How does an antibody grip a surface that is acidic and greasy at once? Our target, a bacterial DUF3846 domain-containing protein, posed that problem at a site made largely of loops, where aspartates lay beside aromatic rings. Covering a ring can pay, but covering a carboxylate costs energy unless a partner replaces the water it loses.

The target sequence: MRVLVVEPERRPEVREIDDSLKVMQEIVGGLIQPIYPFDDPVALVCNDEGKLMNLPANRGLRDKDGQFYDIVSGTFFLCGAPADSDHFTSLTPEQIEQYQERFCTPEMFWGMDGRIVCLPLEVD

The starting antibody Fv: VH: QITLKESGPTLVKPTQTLTLTCTFSGFSLDLPVTALSWIRQPPGKALEWLALIAVGDQKRNNPSLKSRLTVTKDTSKNQVVLTMTNMDPVDTATYYCARTRASRIFAYWGQGTLVTVSS VL: DIQMTQSPSSLSTSVGDRVTITCRASQGIGNGLAWYQQKPGKAPKLLIYEASRLQSGVASRFSGSGSGTDFTFTISSLQPEDVATYFCQQYRSRTFTFGQGTKLEIK

Computed backbone of the complex, before any changes:
């Protein structure tokens, strides 16, 4: 299935992967956790214990007003997740374009004056 | 056909450990989008999600109950077991197991089992 | 955790009337909301998911709308078999939470 892989400090990469738990766990570096931060039928699959394992902060999740509500740690990937399916599916070409744009600029996170600050990370 | 059935004691004394078993059929917990949750409902009150277990031994506990809950599975028997320590009368509730569709909605529920906690 | 607040807590109305129940989330959940019906002594039944999408086999008089924090559940014309408690559930966050429910009765 066609997915979008997002590594810390890197641009998103389109990848064809087998629909297997082993491959998914290899990508995220541990047990998977699907979350659904989008209105589209798209899952964000990350490491189940990424924050507890001190994996590097990767991307922020923002509401429609631009406020952070979560930070995803470690490598994650995006795939299709129809509500009426027992399987993840490929992203559509439109979803790939949309989410490549959304995650194209890596982010760096740190604490400043009791809040979390996020700045885009320039990559070559 | 998807079925789920809760089994275990209906009366538990305060401080005891509750063990409930959910026996299911018609689906597999080996699929990445499938999870089985425990949910309780005190008489006349709101539902409270307790825990889930999913593929690859993925587990989640409600943080408000984190140290009291253990969930395990035996896929060879199509069973999931909830263990809840230090029971108190406020834990009197109907306990349901439910299958999460697409890891987010509860389309399939067991009939529930009422657990009463009293002396 | 995301708190879900329903209104009203109970409602008594007549057969054929339009019924409206609201659910408010303590923070934005997009369309990550489901509606359930629960009759006494029975397990909940899923009616609506993705805020507005009707579950297969559910009557078309049931509908949902809303996005973000404010959601509405509607029965267009109340039937006698619709007497139940109705509640919402958010599934946007990692901890699922439910509204306290609305008990619906017929006058």
């Amino acid at each position: 299935m066609r997915v979008l892989v997002v590594e810390p400090e890197r641009r998103p990469e389109v990848r064809e992967i087998d629909d297997s738990l082993k491959v998914m766990q290899e990508i995220v570096g541990g047990l998977i956790q699907p979350i659904y931060p989008f209105d589209d039928p798209v899952a964000l699959v990350c490491n189940d214990e990424g924050k507890l394992m001190n994996l590097p902060a990767n991307r922020g999740l923002r509401d429609k007003d631009g406020q952070f509500y979560d930070i995803v740690s470690g490598t994650f990937f995006l795939c299709g997740a129809p509500a009426d399916s027992d399987h993840f599916t490929s992203l559509t070409p439109e979803q790939i374009e949309q989410y490549q744009e959304r995650f194209c600029t890596p982010e760096m996170f740190w604490g400043m004056d009791g809040r979390i600050v996020c700045l885009p990370l320039e990559v070559d | 056909q998807i079925t789920l059935k809760e089994s275990g004691p209906t009366l538990v004394k305060p401080t005891q450990t509750l063990t409930l078993t959910c026996t299911f059929s018609g689906f597999s917990l080996d699929l990445p989008v499938t999870a089985l949750s425990w949910i309780r409902q005190p008489p006349g009150k709101a539902l409270e999600w307790l825990a889930l277990i999913a593929v690859g031994d993925q587990k989640r506990n409600n943080p408000s109950l984190k140290s009291r809950l253990t969930v395990t599975k035996d896929t060879s028997k199509n069973q999931v077991v909830l263990t809840m320590t230090n029971m108190d009368p406020v834990d009197t509730a109907t306990y349901y197991c439910a299958r999460t569709r697409a890891s987010r909605i509860f389309a399939y529920w067991g009939q529930g089992t009422l657990v009463t906690v009293s002396s | 955790d995301i708190q879900m607040t329903q209104s009203p807590s109970s409602l008594s109305t007549s057969v054929g009337d339009r019924v409206t129940i609201t659910c408010r989330a303590s923070q934005g959940i997009g369309n990550g909301l489901a509606w359930y019906q629960q009759k006494p002594g029975k397990a909940p039944k899923l009616l609506i998911y993705e805020a507005s999408r009707l579950q297969s086999g559910v009557a078309s008089r049931f509908s949902g709308s809303g996005s973000g924090t404010d959601f509405t559940f509607t029965i267009s014309s109340l039937q006698p078999e619709d007497v139940a408690t109705y509640f919402c559930q958010q599934y946007r966050s990692r901890t699922f939470t439910f509204g306290q429910g609305t008990k619906l009765e017929i006058k």

All structures and outcomes here were computed rather than measured, with each swap's effect inferred from a model's assessment of the interface. Antibody residues are labelled heavy or light and numbered sequentially along each chain. Each design in this ranked series was built from the best so far, the parent sequence, and compared with it.

## Design 1

Heavy L31->T and heavy R101->G together were predicted to weaken binding greatly. The leucine had rested against target H87, while the arginine, in CDR-H3, had lain along target A83 and D84 and hydrogen-bonded to the A83 backbone. No reliable complex emerged, so blaming the loss of those contacts was only an inference. The parent sequence stayed.

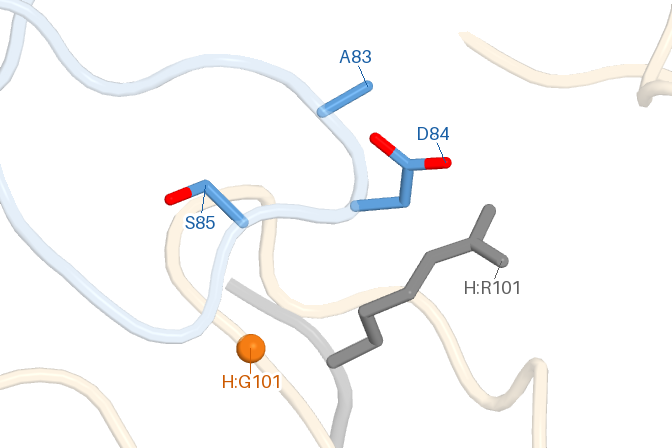
Heavy R101->G near target A83, D84 and S85, with the old side chain gray, the new one orange and target residues blue. Each close-up shows one of several predicted models, with close polar atoms joined by dashes; only those that persist from model to model count as bonds in the text.

## Design 2

Heavy S103->G was predicted to strengthen binding greatly, and it entered the parent sequence. Serine had pressed against target Y36, which glycine only grazed. The heavy A102 backbone gained a hydrogen bond to target D86 and heavy Q58 reached target L31, although heavy A33's position, then a valine, lost target H87. Removing the side chain probably let CDR-H3 settle more comfortably.

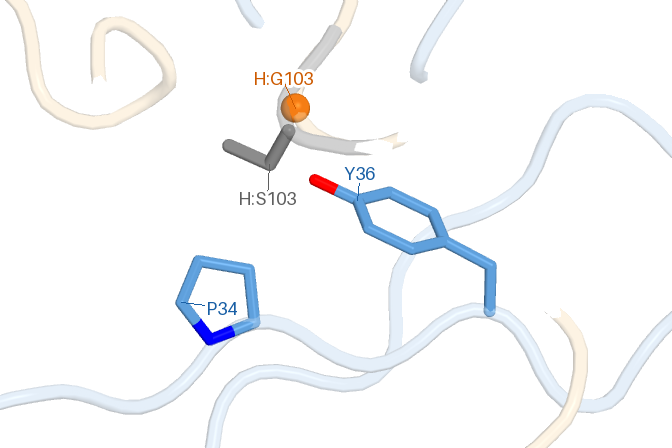
Heavy S103->G beside target P34 and Y36.

## Design 3

Weaker binding was predicted for heavy R104->L with light E50->Y, and neither was kept. Leucine still met target Y36 but could not replace arginine's hydrogen bond to the target A81 backbone. In CDR-L2, glutamate had skimmed target A83, whereas tyrosine reached target P41. The new packing apparently failed to cover the losses.

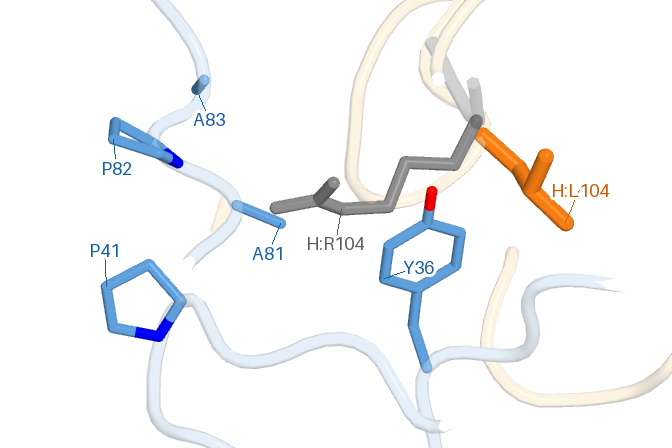
Heavy R104->L with target Y36, P41 and A81 to A83.

## Design 4

Pairing heavy D57->R with heavy G103->A was predicted to weaken binding sharply. The CDR-H2 aspartate had hardly met target L31; arginine leaned on it and formed a salt bridge with target E49. But heavy Q58 lost its hydrogen bond to the target I32 backbone, and alanine restored contact with target Y36, perhaps crowding it as serine may have done. Both swaps were dropped.

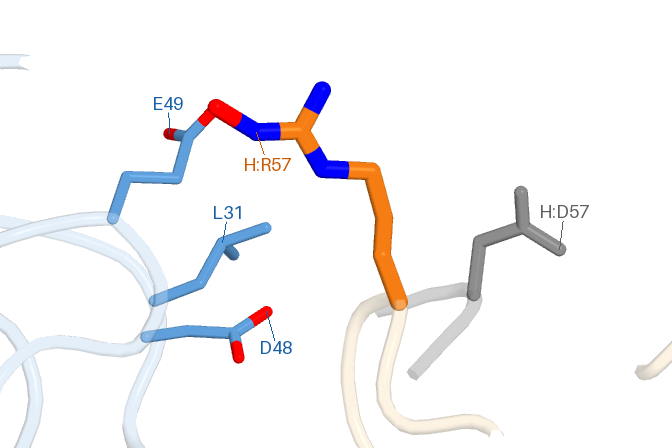
Heavy D57->R near target L31, D48 and E49, with the old binder laid onto the new pose.

## Design 5

Heavy V33->Y and heavy R99->S were predicted to weaken binding severely and were discarded. Valine had sat against target D86 and F88, and arginine had formed a salt bridge with that same aspartate. The variant could not be placed reliably; added bulk, a lost countercharge or both might have been responsible.

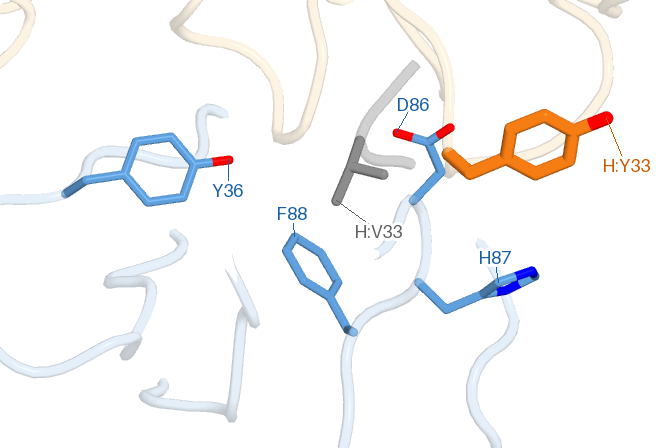
Heavy V33->Y, laid onto the earlier pose, among target Y36, D86, H87 and F88.

## Design 6

With heavy L31->K and light N31->S, predicted binding weakened greatly, leaving the parent sequence unchanged. Leucine had contacted target D86 and H87, while the CDR-L1 asparagine had held target D39 through packing and hydrogen bonds. Serine may have been too short, but there was no trustworthy complex to check.

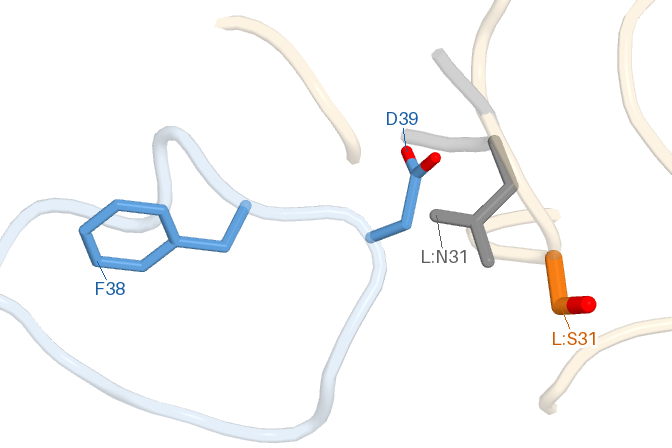
Light N31->S beside target F38 and D39.

## Design 7

Light G30->A plus light E50->Q was predicted to weaken binding substantially, and the pair was set aside. The original residues had only brushed target D39 and A83, respectively, and the variant had no dependable placement. The contacts did not explain this result.

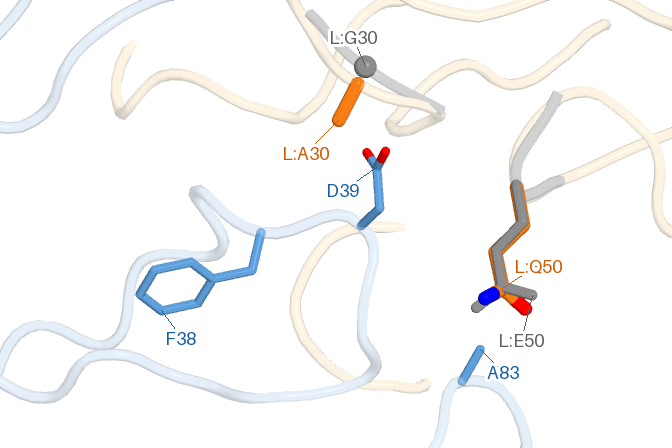
Light E50->Q and light G30->A, laid onto the earlier pose, near target F38, D39 and A83.

## Design 8

Heavy V33->A and heavy T34->V were predicted to strengthen binding, and both were carried forward. Alanine kept target D86 and F88 and added H87. Next door in CDR-H1, valine met target D86, where threonine had made no lasting contact. The heavy A102 backbone also traded its hydrogen bond to target D86 for one to the S85 backbone. This suggested a closer fit, though neither swap could be credited alone.

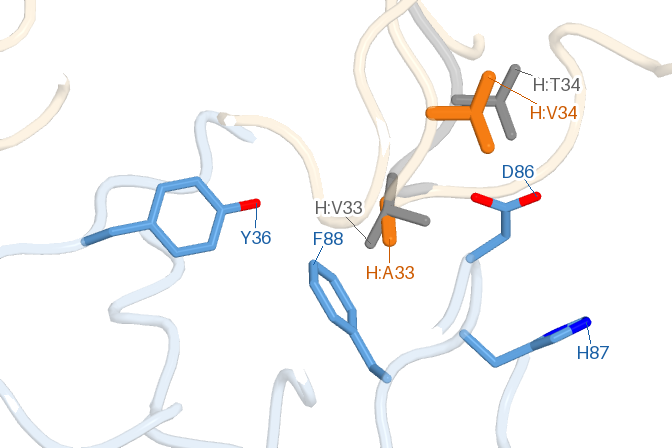
Heavy V33->A and heavy T34->V with target Y36, D86, H87 and F88.

## Design 9

On its own, heavy A102->I was predicted to weaken binding, so alanine stayed. Alanine had touched target A83; isoleucine reached target Y36, A81, S85, H87 and F88 and kept the position's backbone hydrogen bonds. However, heavy R104 and light N31 lost hydrogen bonds to the target backbone at A81 and D39. The extra bulk seemingly bought local packing at a price elsewhere.

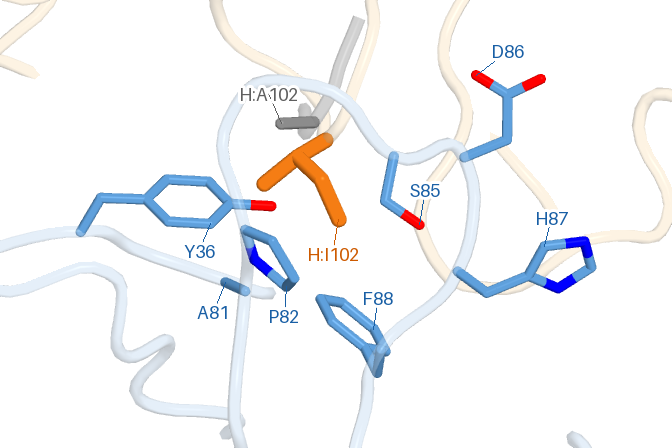
Heavy A102->I among target Y36, A81, S85, H87 and F88.

## Design 10

Heavy A102->Y with light R94->D was predicted to weaken binding drastically and went no further. In CDR-L3, arginine had hydrogen-bonded to target Q33, touched I35 and paired with D70, despite the nearby positive K51. Aspartate might have repelled target D70, and tyrosine might have overfilled alanine's place by target Y36 and S85. No convincing complex was available to test either idea.

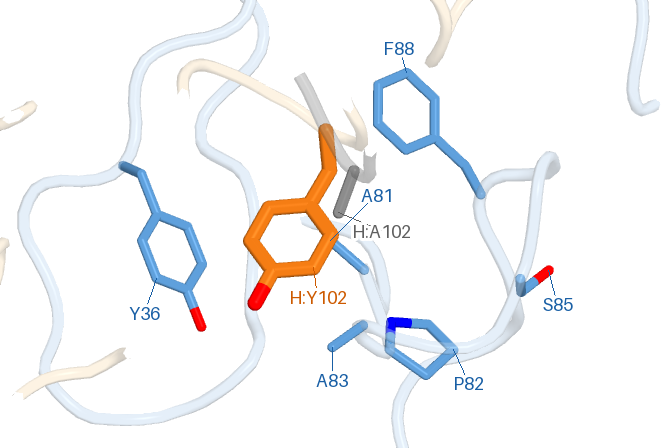
Heavy A102->Y near target Y36, A81 to A83, S85 and F88.

## Design 11

Stronger binding was predicted for heavy R104->N with light I29->V, and both joined the parent sequence. Asparagine kept the contact with target Y36 but gave up the hydrogen bond to the A81 backbone, so that bond was evidently dispensable here. Valine lost isoleucine's faint touch on target D39, and heavy A102 moved its packing from target A83 to A81. These small shifts left the gain unexplained.

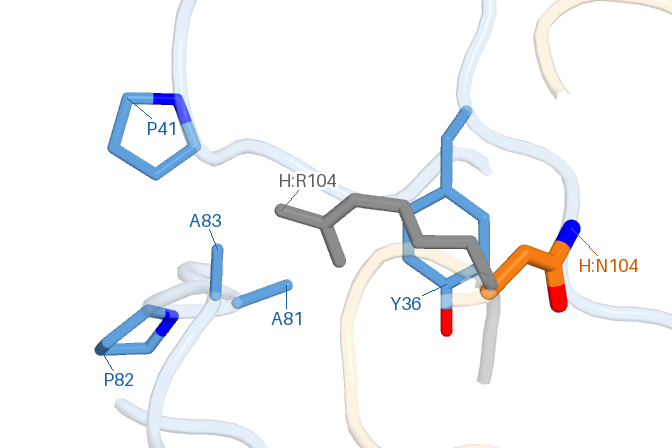
Heavy R104->N with target Y36, P41 and A81 to A83.

## Design 12

Heavy A33->L and light N31->M were predicted to weaken binding greatly, and the parent sequence stood. Alanine had nestled against target H87 and F88, where leucine may not have fitted. Methionine lacked the amide that asparagine had offered the target D39 backbone. Without a reliable model of the complex, both explanations remained tentative.

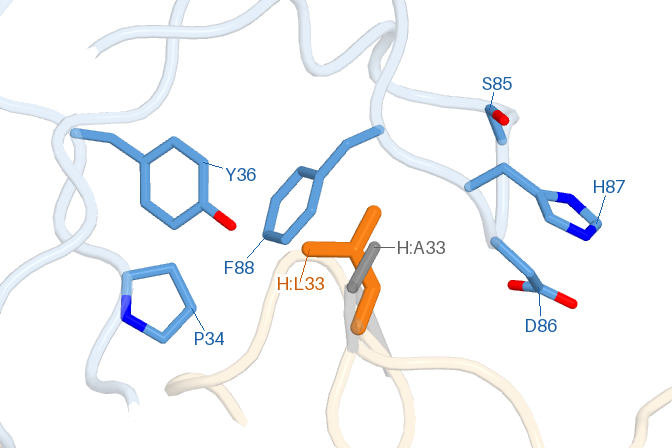
Heavy A33->L among target P34, Y36 and S85 to F88.

## Design 13

Predicted binding weakened steeply with heavy R101->K and heavy I105->F, which were not retained. Lysine preserved the charge and the contact with target A83, but lost the backbone hydrogen bond there and the packing against D84. Phenylalanine found no steady partner, where isoleucine had grazed target A83. The antibody also shifted, and light N31 lost its hydrogen bonds to target D39.

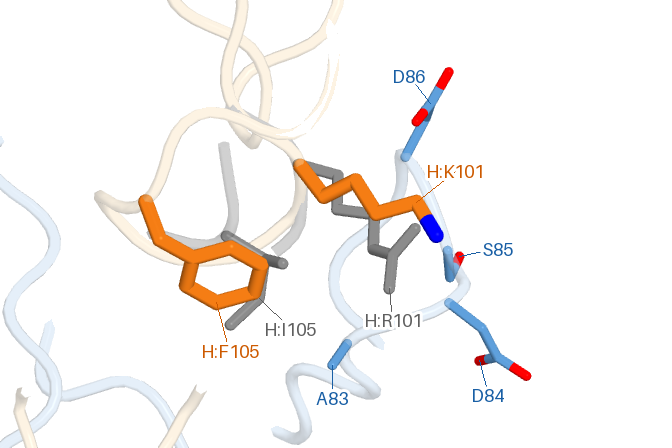
Heavy R101->K and heavy I105->F beside target A83 to D86.

## Design 14

Light R53->W and light R92->Y were predicted to weaken binding severely, so both arginines remained. Light R53 had formed a salt bridge with target D84; tryptophan merely brushed D39. Light R92 had paired with target D39 and hydrogen-bonded to the backbone of Y36, P37 and F38. In a shifted complex, tyrosine instead met target I35, L61, Y69 and D70. Aromatic rings appeared to be poor replacements for this charged network.

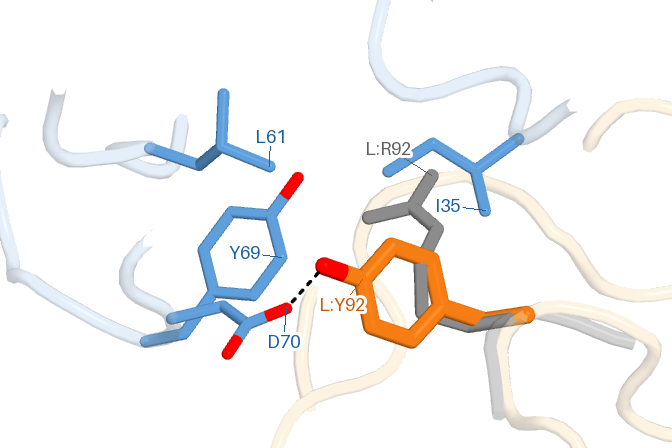
Light R92->Y near target I35, L61, Y69 and D70, with the old binder laid onto the new pose.

## Design 15

For heavy L31->T with heavy N104->Y, the prediction was much weaker binding, and neither was adopted. Threonine kept the contact with target H87, while tyrosine kept target Y36 and added a hydrogen bond to the P34 backbone. Nothing in those contacts accounted for the decline.

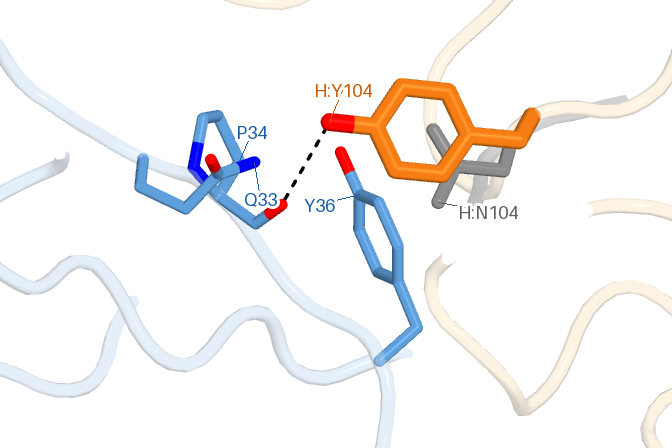
Heavy N104->Y with target Q33, P34 and Y36.

## Design 16

Heavy R101->P alone was predicted to weaken binding greatly and was rejected. Proline only skimmed target A83, S85 and D86, losing arginine's packing and its hydrogen bond to the A83 backbone. Light E50 also lost target A83, and light R53 its salt bridge with target D84. Arginine's reach and hydrogen-bonding head probably mattered, consistent with the glycine and lysine designs.

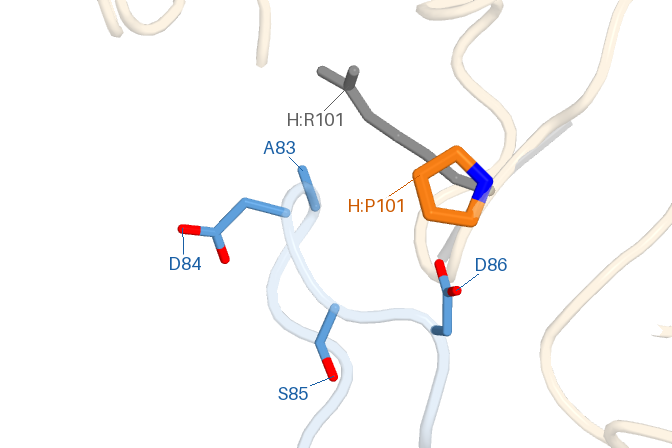
Heavy R101->P beside target A83 to D86.

## What the predictions favored

Design 11 was the best overall, with far stronger predicted binding than the start. It carried heavy V33->A, T34->V, S103->G and R104->N, plus light I29->V.

Its sequence: VH: QITLKESGPTLVKPTQTLTLTCTFSGFSLDLPAVALSWIRQPPGKALEWLALIAVGDQKRNNPSLKSRLTVTKDTSKNQVVLTMTNMDPVDTATYYCARTRAGNIFAYWGQGTLVTVSS VL: DIQMTQSPSSLSTSVGDRVTITCRASQGVGNGLAWYQQKPGKAPKLLIYEASRLQSGVASRFSGSGSGTDFTFTISSLQPEDVATYFCQQYRSRTFTFGQGTKLEIK

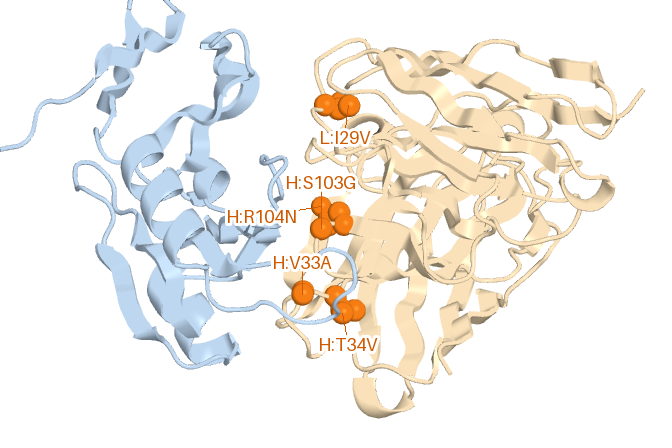
The whole final complex, with the target pale blue, the binder pale orange and side chains that differ from the start as orange spheres.

The predictions favored arginines facing the target's aspartates: heavy R99 at D86, light R53 at D84, light R92 at D39 and light R94 at D70. They also favored hydrogen bonds to the target backbone, from heavy R101 at A83 and light N31 at D39. Of these positions, only heavy R101 was tested alone.

Against target D86 to F88, the preferred surface was nonpolar, formed by heavy L31, P32, A33 and V34. Near target Y36, small residues did best: alanine at heavy 102, glycine at heavy 103 and, less certainly, asparagine at heavy 104. The predictions argued against bulk at heavy 33, 102 and 103, and against trading the charged and hydrogen-bonding anchors for extra packing.